# Mutating a nanobody against an alcohol dehydrogenase-like domain

The target is an alcohol dehydrogenase-like N-terminal domain-containing protein from Pseudomonadota, and the sequence used may be just one domain of it.

Target sequence: MKTSRQIRSLITEEAKLELSIQEHEVPDPKDDEVLIKVEASPINPSDLGLLLGPADVSTMESNGEVVTMDVPQSLLRSVGARIGKSLPVGNEGSGTVVEAGKDAEHLIGKMVGLAGGSMYSEYRCVKANACLKMNEGTSAADAASCFVNPLTALGW

The binder is a 126-residue nanobody, numbered sequentially along its chain rather than by an antibody convention.

Starting nanobody: QVQLVESGGGLVQAGDSLRLSCAASGRNVGDLVIAWFRQAPGKEREFVAAIDWRGDPTYYADSVRGRFTISKDNAKNTVNLRMNSLKSEDTAIYYCAAIPALLAPLMGRPQFYAYWGQGTQVTVSS

The target's site is largely hydrophobic. Strands contribute Ile7, Leu19, Ile21 and Val67, while helices contribute Leu48, Leu51, Leu52, Pro150 and Leu154. Loops add Ile43 and the stretch from Val57 to Gly64. The starting nanobody meets this surface mainly through CDR3, its third binding loop.

All structures and binding effects here are computed, not measured. Each design is built on and compared with the reference, the best design so far, beginning with the starting nanobody.

## Ala104Trp and Ala114Trp

Together these CDR3 mutations are predicted to destabilize the complex. In the reference, Ala104 has no consistent contact and Ala114 only grazes target Val57, Ser58 and Met60. The mutant cannot be placed reliably on the target. One or both large indole rings may lack room.

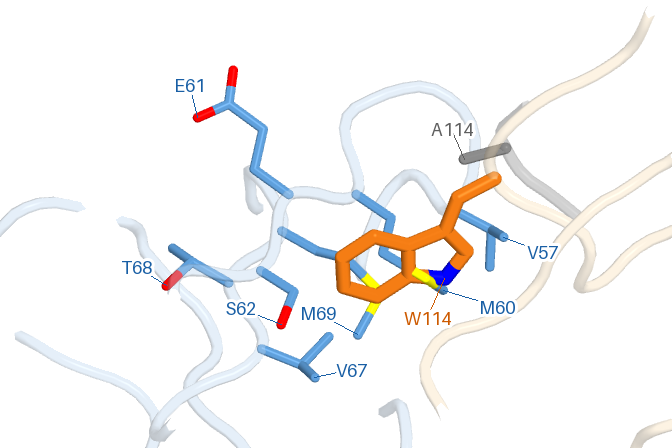
Ala114Trp overlaid on the reference pose near target Val57, Met60 and Val67, with the old side chain gray, the new one orange and target residues blue. Only one of the repeated predictions is pictured each time, with dashes for its possible hydrogen bonds; the text goes by what most predictions agree on, which may be fewer bonds.

## Ala101Phe, Leu106Glu and Tyr113Phe

Predicted binding is greatly reduced, and no dependable pose emerges. Within CDR3, Ala101 originally rests against target Leu154, Leu106 lies against target Leu48, and Tyr113 brushes target Val57. Putting glutamate's charge beside a leucine is a plausible cost, though the added bulk at 101 could also matter.

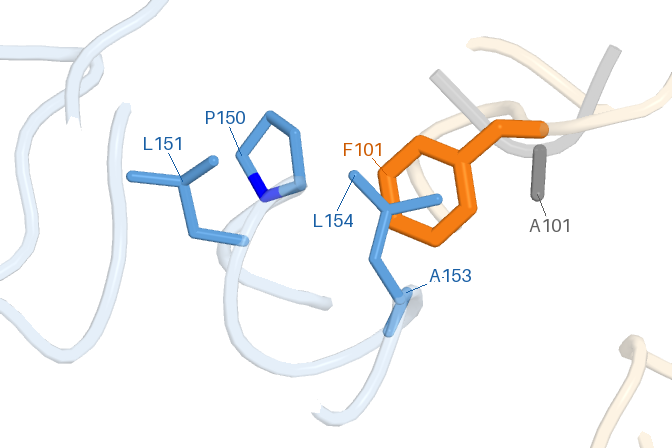
Ala101Phe overlaid on the reference pose near target Pro150, Ala153 and Leu154.

## Pro100Ile and Phe112Tyr

This CDR3 pair reduces predicted binding. Pro100 normally sits against target Met60, Ser62 and Val67, and Phe112 against target Leu48, Leu52 and Val57. The mutant's position is uncertain. Losing proline's rigid ring may loosen the loop, but that effect cannot be separated from the new hydroxyl at 112.

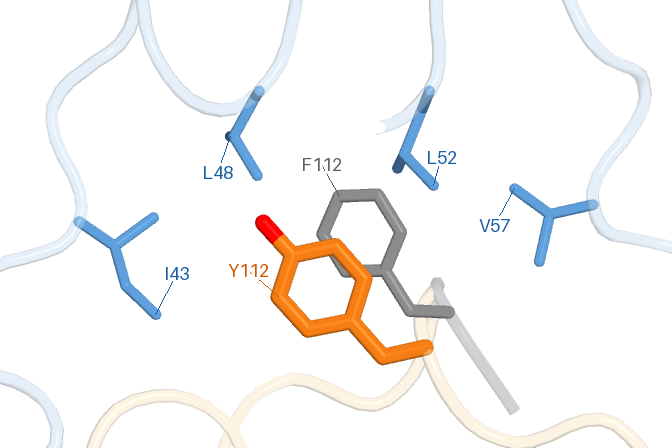
Phe112Tyr overlaid on the reference pose near target Leu48, Leu52 and Val57.

## Pro105Asp

This single mutation is predicted to destabilize the complex severely. Pro105 of CDR3 nestles against target Ile43 and Pro150, whereas the aspartate version finds no reliable pose. A carboxylate would give up water here with little compensation from those nonpolar neighbors, which probably explains the loss.

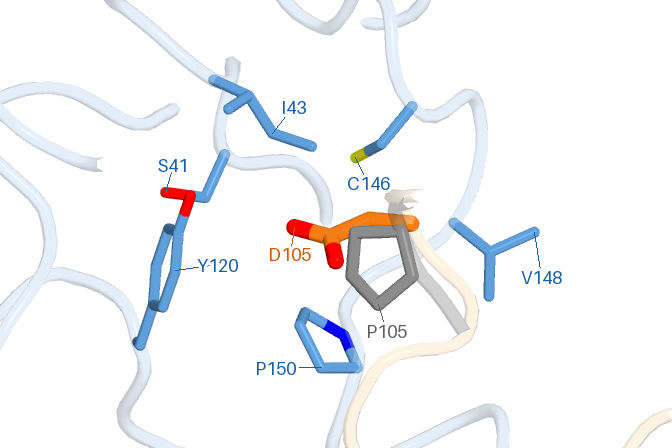
Pro105Asp overlaid on the reference pose near target Ile43, Tyr120 and Pro150.

## Leu102Phe, Tyr113Phe and Tyr115Phe

With these CDR3 mutations, predicted binding is reduced and the pose is unresolved. In the reference, Leu102 fits among target Ile7, Leu19, Ser20, Ile21 and Val67. Tyr113 is peripheral, while Tyr115 hydrogen-bonds to the backbone of target Met60. A ring may fit the strands less well, or Tyr115's hydroxyl may be missed. The starting nanobody remains the reference.

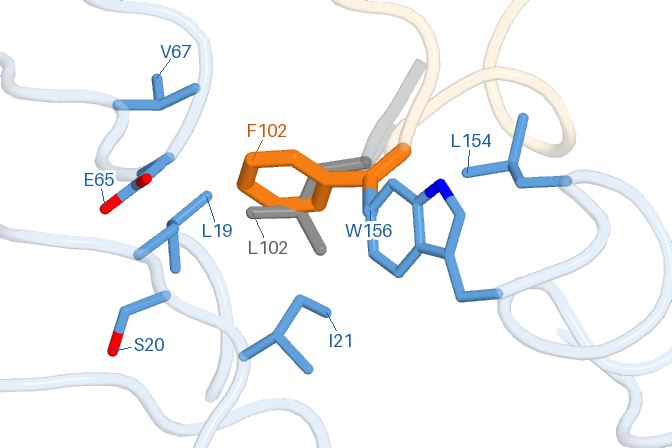
Leu102Phe with target Leu19, Ile21 and Val67.

## Gly55Asp

This CDR2 mutation is predicted to stabilize the complex, and it becomes part of the reference. Gly55 only skims target Ala153, and Asp55 makes no lasting contact. The pose shifts, however. Binder Leu102 trades target Ile7 and Leu19 for Glu65 and Val66, binder Leu103 gains target Val67, and binder Ala101 leaves target Leu154. The benefit seems indirect, perhaps through CDR2's shape.

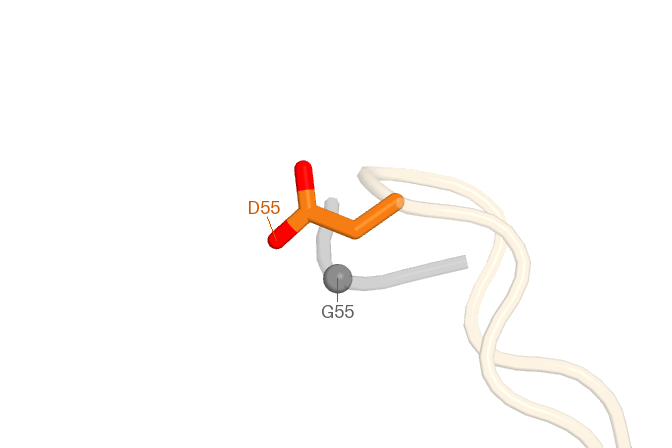
Gly55Asp with the earlier binder overlaid on this design's pose and no target residue close enough to draw.

## Pro100Tyr and Arg109Leu

Predicted binding is sharply reduced by this CDR3 pair. Tyr100 keeps target Met60 and Ser62 but exchanges Val67 for Glu61. Leu109 stays against target Ile43 and adds Phe147, yet lacks the hydrogen bond Arg109 makes to the Ile43 backbone. As the pose shifts, binder Phe112 gains target Leu19, binder Ala114 leaves target Val57 and Met60, and binder Tyr115 loses its bond to Met60. The new packing apparently cannot make up for these losses.

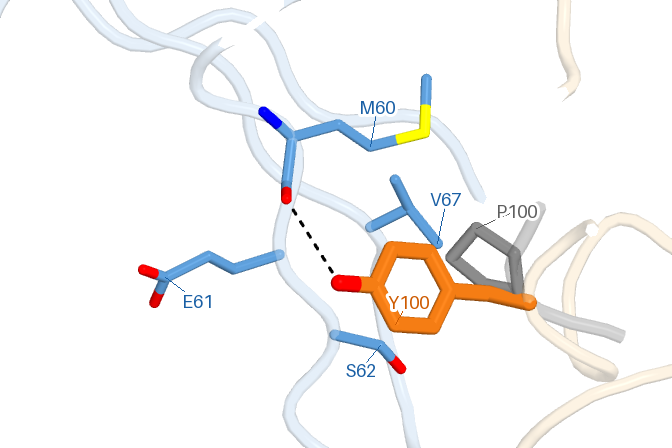
Pro100Tyr with target Met60, Glu61, Ser62 and Val67.

## Pro105Met and Phe112Tyr

These CDR3 mutations improve predicted binding, and both are carried forward. In the current reference Pro105 lies against target Trp156, whereas Met105 reaches target Ile43 and Pro150. Tyr112 retains target Leu52 but gives up phenylalanine's contacts with Leu48 and Leu51.

The pose moves again. Binder Gln1 meets target Glu61, and both Gln1 and binder Asn28 hydrogen-bond to the target's Ser62 backbone. Binder Leu102 and Leu103 lose the contacts they gained with Gly55Asp. Flexible, nonpolar methionine plausibly suits the patch where aspartate fares poorly, but neither mutation can be credited alone.

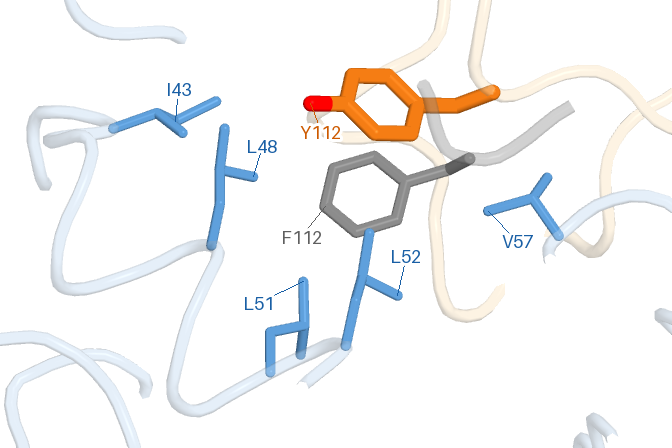
Phe112Tyr with target Leu48, Leu51, Leu52 and Val57.

## Asp31Ser, Leu103Phe and Ala114Val

This combination is predicted to destabilize the complex strongly, leaving no trustworthy pose. In the reference, Asp31 of CDR1 touches target Gly64. In CDR3, Leu103 sits among target Leu19, Leu51 and Met60, and Ala114 meets target Ser58. Both CDR3 replacements add bulk at existing contacts, so crowding is a reasonable suspect.

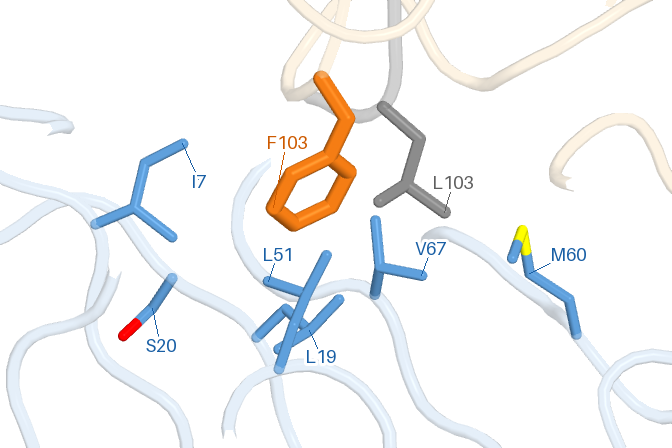
Leu103Phe with target Leu19, Leu51 and Met60.

## Gly30Ser

Predicted binding is essentially unchanged, so the reference stays as it is. Neither glycine nor serine at this CDR1 position makes a persistent target contact, which fits the neutral result.

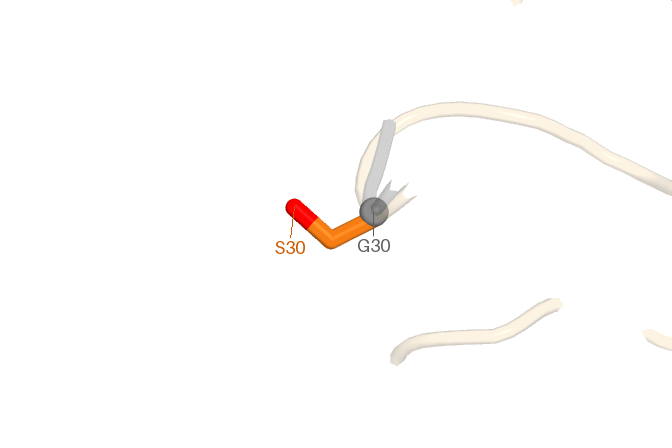
Gly30Ser, with no target residue close enough to draw.

## Asp52Gly, Tyr112Asp and Tyr115Phe

Here predicted binding is heavily reduced, and the nanobody has no clear placement. Asp52 of CDR2 only grazes target Ala153 in the reference, but Tyr112 covers target Leu52 and Tyr115 bonds to the target's Met60 backbone. Replacing a ring with a short, charged side chain beside leucine is a likely cost, possibly compounded by the other two mutations.

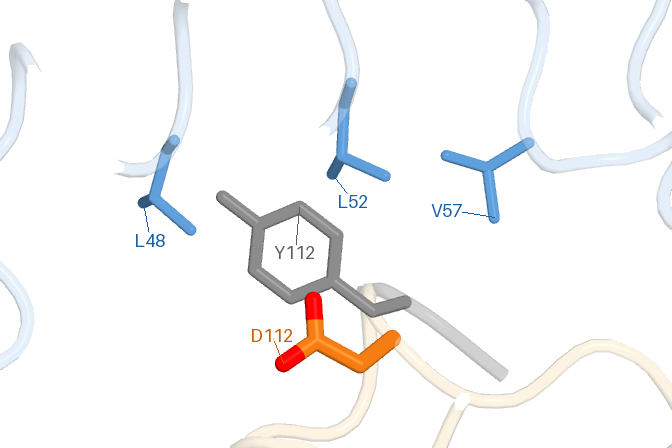
Tyr112Asp overlaid on the reference pose near target Leu48, Leu52 and Val57.

## Asp31Glu, Arg109Ser and Tyr113Asp

The complex is predicted to be far less stable, and no convincing pose is found. Beforehand, binder Asp31 touches target Gly64, Arg109 lies along target Ile43, and Tyr113 brushes target Val57. Serine cannot match arginine's reach, and aspartate brings charge near a nonpolar residue. Either could contribute, as could the longer side chain at 31.

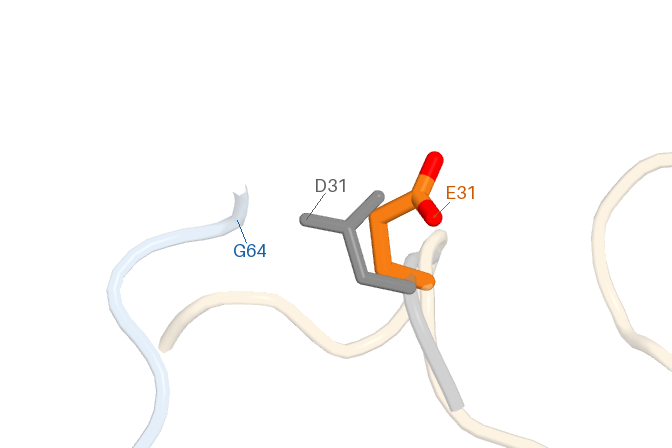
Asp31Glu overlaid on the reference pose near target Gly64.

## Val29Ile, Gly30Ser and Leu32His

These CDR1 mutations are predicted to stabilize the complex, and all three enter the reference. None of the original residues touches the target consistently, and among the replacements only His32 comes close, skimming target Ser62. The contacts do not explain the gain. Since Gly30Ser is neutral alone, the other mutations or the combination may help shape the loop.

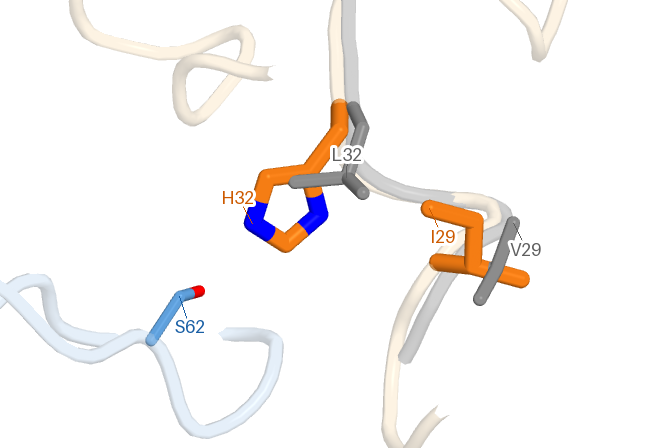
Leu32His and Val29Ile with target Ser62.

## Leu103Tyr

On its own, this CDR3 mutation greatly reduces predicted binding. Leu103 fills a space among target Leu19, Leu51 and Met60, while the tyrosine version cannot be positioned reliably. Together with the earlier design containing phenylalanine here, this suggests that an aromatic ring is too large or the wrong shape.

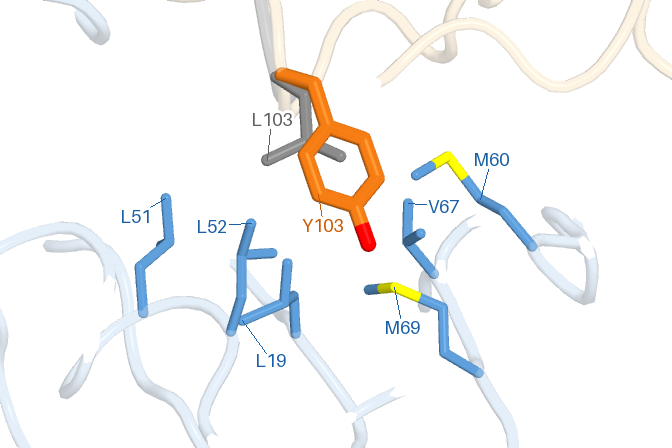
Leu103Tyr overlaid on the reference pose near target Leu19, Leu51 and Met60.

## Leu106His

Predicted binding is much reduced. Leu106 of CDR3 lies against target Ile43 and Leu48, but the mutant adopts a different pose, with His106 hydrogen-bonding to the backbone of target Gly116. That bond appears a poor substitute for hydrophobic packing. The earlier design with glutamate here is also consistent with a preference for a nonpolar side chain.

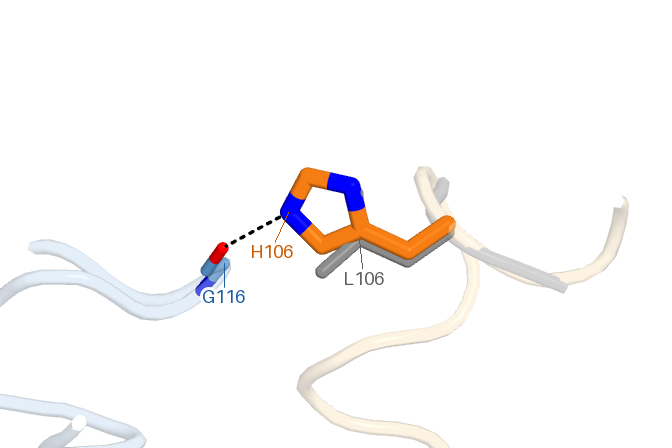
Leu106His near target Gly116, with the earlier binder overlaid on this design's pose.

## Asn28Gly, Asp31Leu and Leu102Phe

This set is predicted to destabilize the complex. In CDR1, Gly28 loses asparagine's hydrogen bond to the target's Ser62 backbone and only grazes Asn63 and Gly64. Leu31 keeps target Gly64 and adds Glu65. Phe102 retains most of leucine's strand contacts, dropping target Ser20 and adding Gly64 and Glu65.

Binder His32 and Tyr115 gain hydrogen bonds to target Ser62, and binder Ala114 meets target Met60. However, binder Pro100, Leu103 and Leu106 lose target Ser62, Met60 and Leu48, respectively. Gains at the edge may not offset looser central packing.

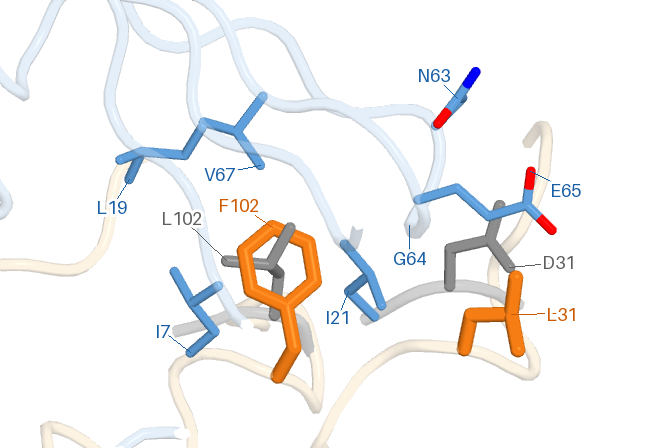
Leu102Phe and Asp31Leu with target Leu19, Ile21, Gly64, Glu65 and Val67.

## Arg54Ile and Leu102Phe

Predicted binding is drastically reduced. Arg54 of CDR2 leans on target Leu154 and hydrogen-bonds to its backbone, whereas the shorter, nonpolar Ile54 makes no sustained contact. Phe102 keeps target Leu19, Ile21 and Val67 but exchanges Ile7 and Ser20 for Trp156. Losing the arginine may add to an imperfect fit at 102, though neither mutation is tested alone.

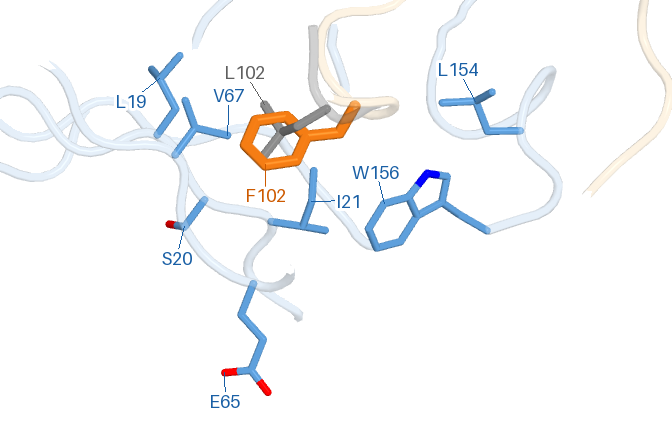
Leu102Phe with target Leu19, Ile21, Val67 and Trp156.

## Pro57Thr and Ala104Ile

This pair leaves predicted binding about the same and is not kept. In CDR2, Thr57 loses proline's faint contact with target Ala153. In CDR3, Ile104 settles against target Pro150, whereas alanine only skims target Leu154. Position 104 seems to tolerate moderate bulk, but the added contact brings no evident net gain.

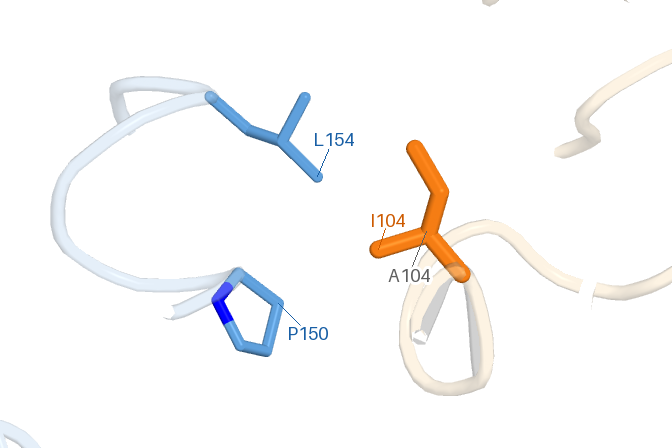
Ala104Ile with target Pro150 and Leu154.

## The final design

The best design carries Val29Ile, Gly30Ser, Leu32His, Gly55Asp, Pro105Met and Phe112Tyr. Its predicted binding is greatly improved over the starting nanobody's, although confidence in the modelled interface is only moderate.

Final nanobody: QVQLVESGGGLVQAGDSLRLSCAASGRNISDHVIAWFRQAPGKEREFVAAIDWRDDPTYYADSVRGRFTISKDNAKNTVNLRMNSLKSEDTAIYYCAAIPALLAMLMGRPQYYAYWGQGTQVTVSS

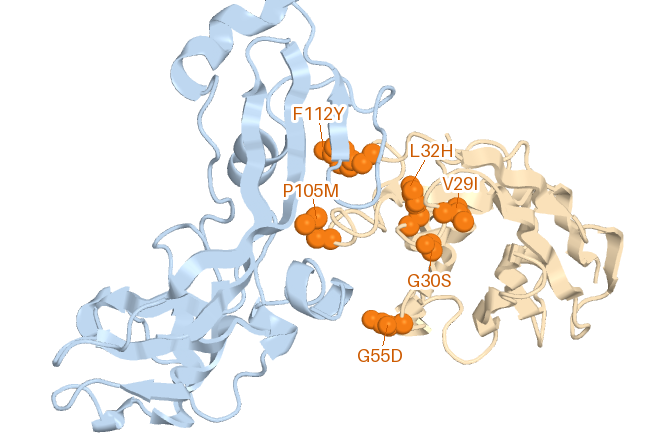
The final complex, with the target pale blue, the binder pale orange and side chains that differ from the start shown as orange spheres.

## What this target wants from a binder

The predictions favor a hydrophobic CDR3 core with closely fitted side chains. Leu102 lies on the target strands around Leu19, Ile21 and Val67, and Leu103 sits among target Leu19, Leu51 and Met60. Met105 meets target Ile43, Tyr120 and Pro150, while Leu106 covers target Ile43 and Leu48. Compact Pro100 against target Met60 and Val67, and an aromatic ring at 112 against target Leu52, complete this surface.

Around it, the models favor polar groups that reach the target's backbone: binder Gln1 and Asn28 to Ser62, Arg54 to Leu154, and Tyr115 to Met60. Binder Arg109 supplies a long side chain beside target Ile43. Residues in CDR1 and CDR2 with little direct contact, such as Asp55, can also help.

The clearest things to avoid, each predicted to be costly on its own, are aspartate at 105, tyrosine at 103 and histidine at 106. Phenylalanine at 102 or 103, charge at 106 or 112, and replacing Pro100 or Tyr115 also look unfavorable, although that evidence comes only from combined mutations.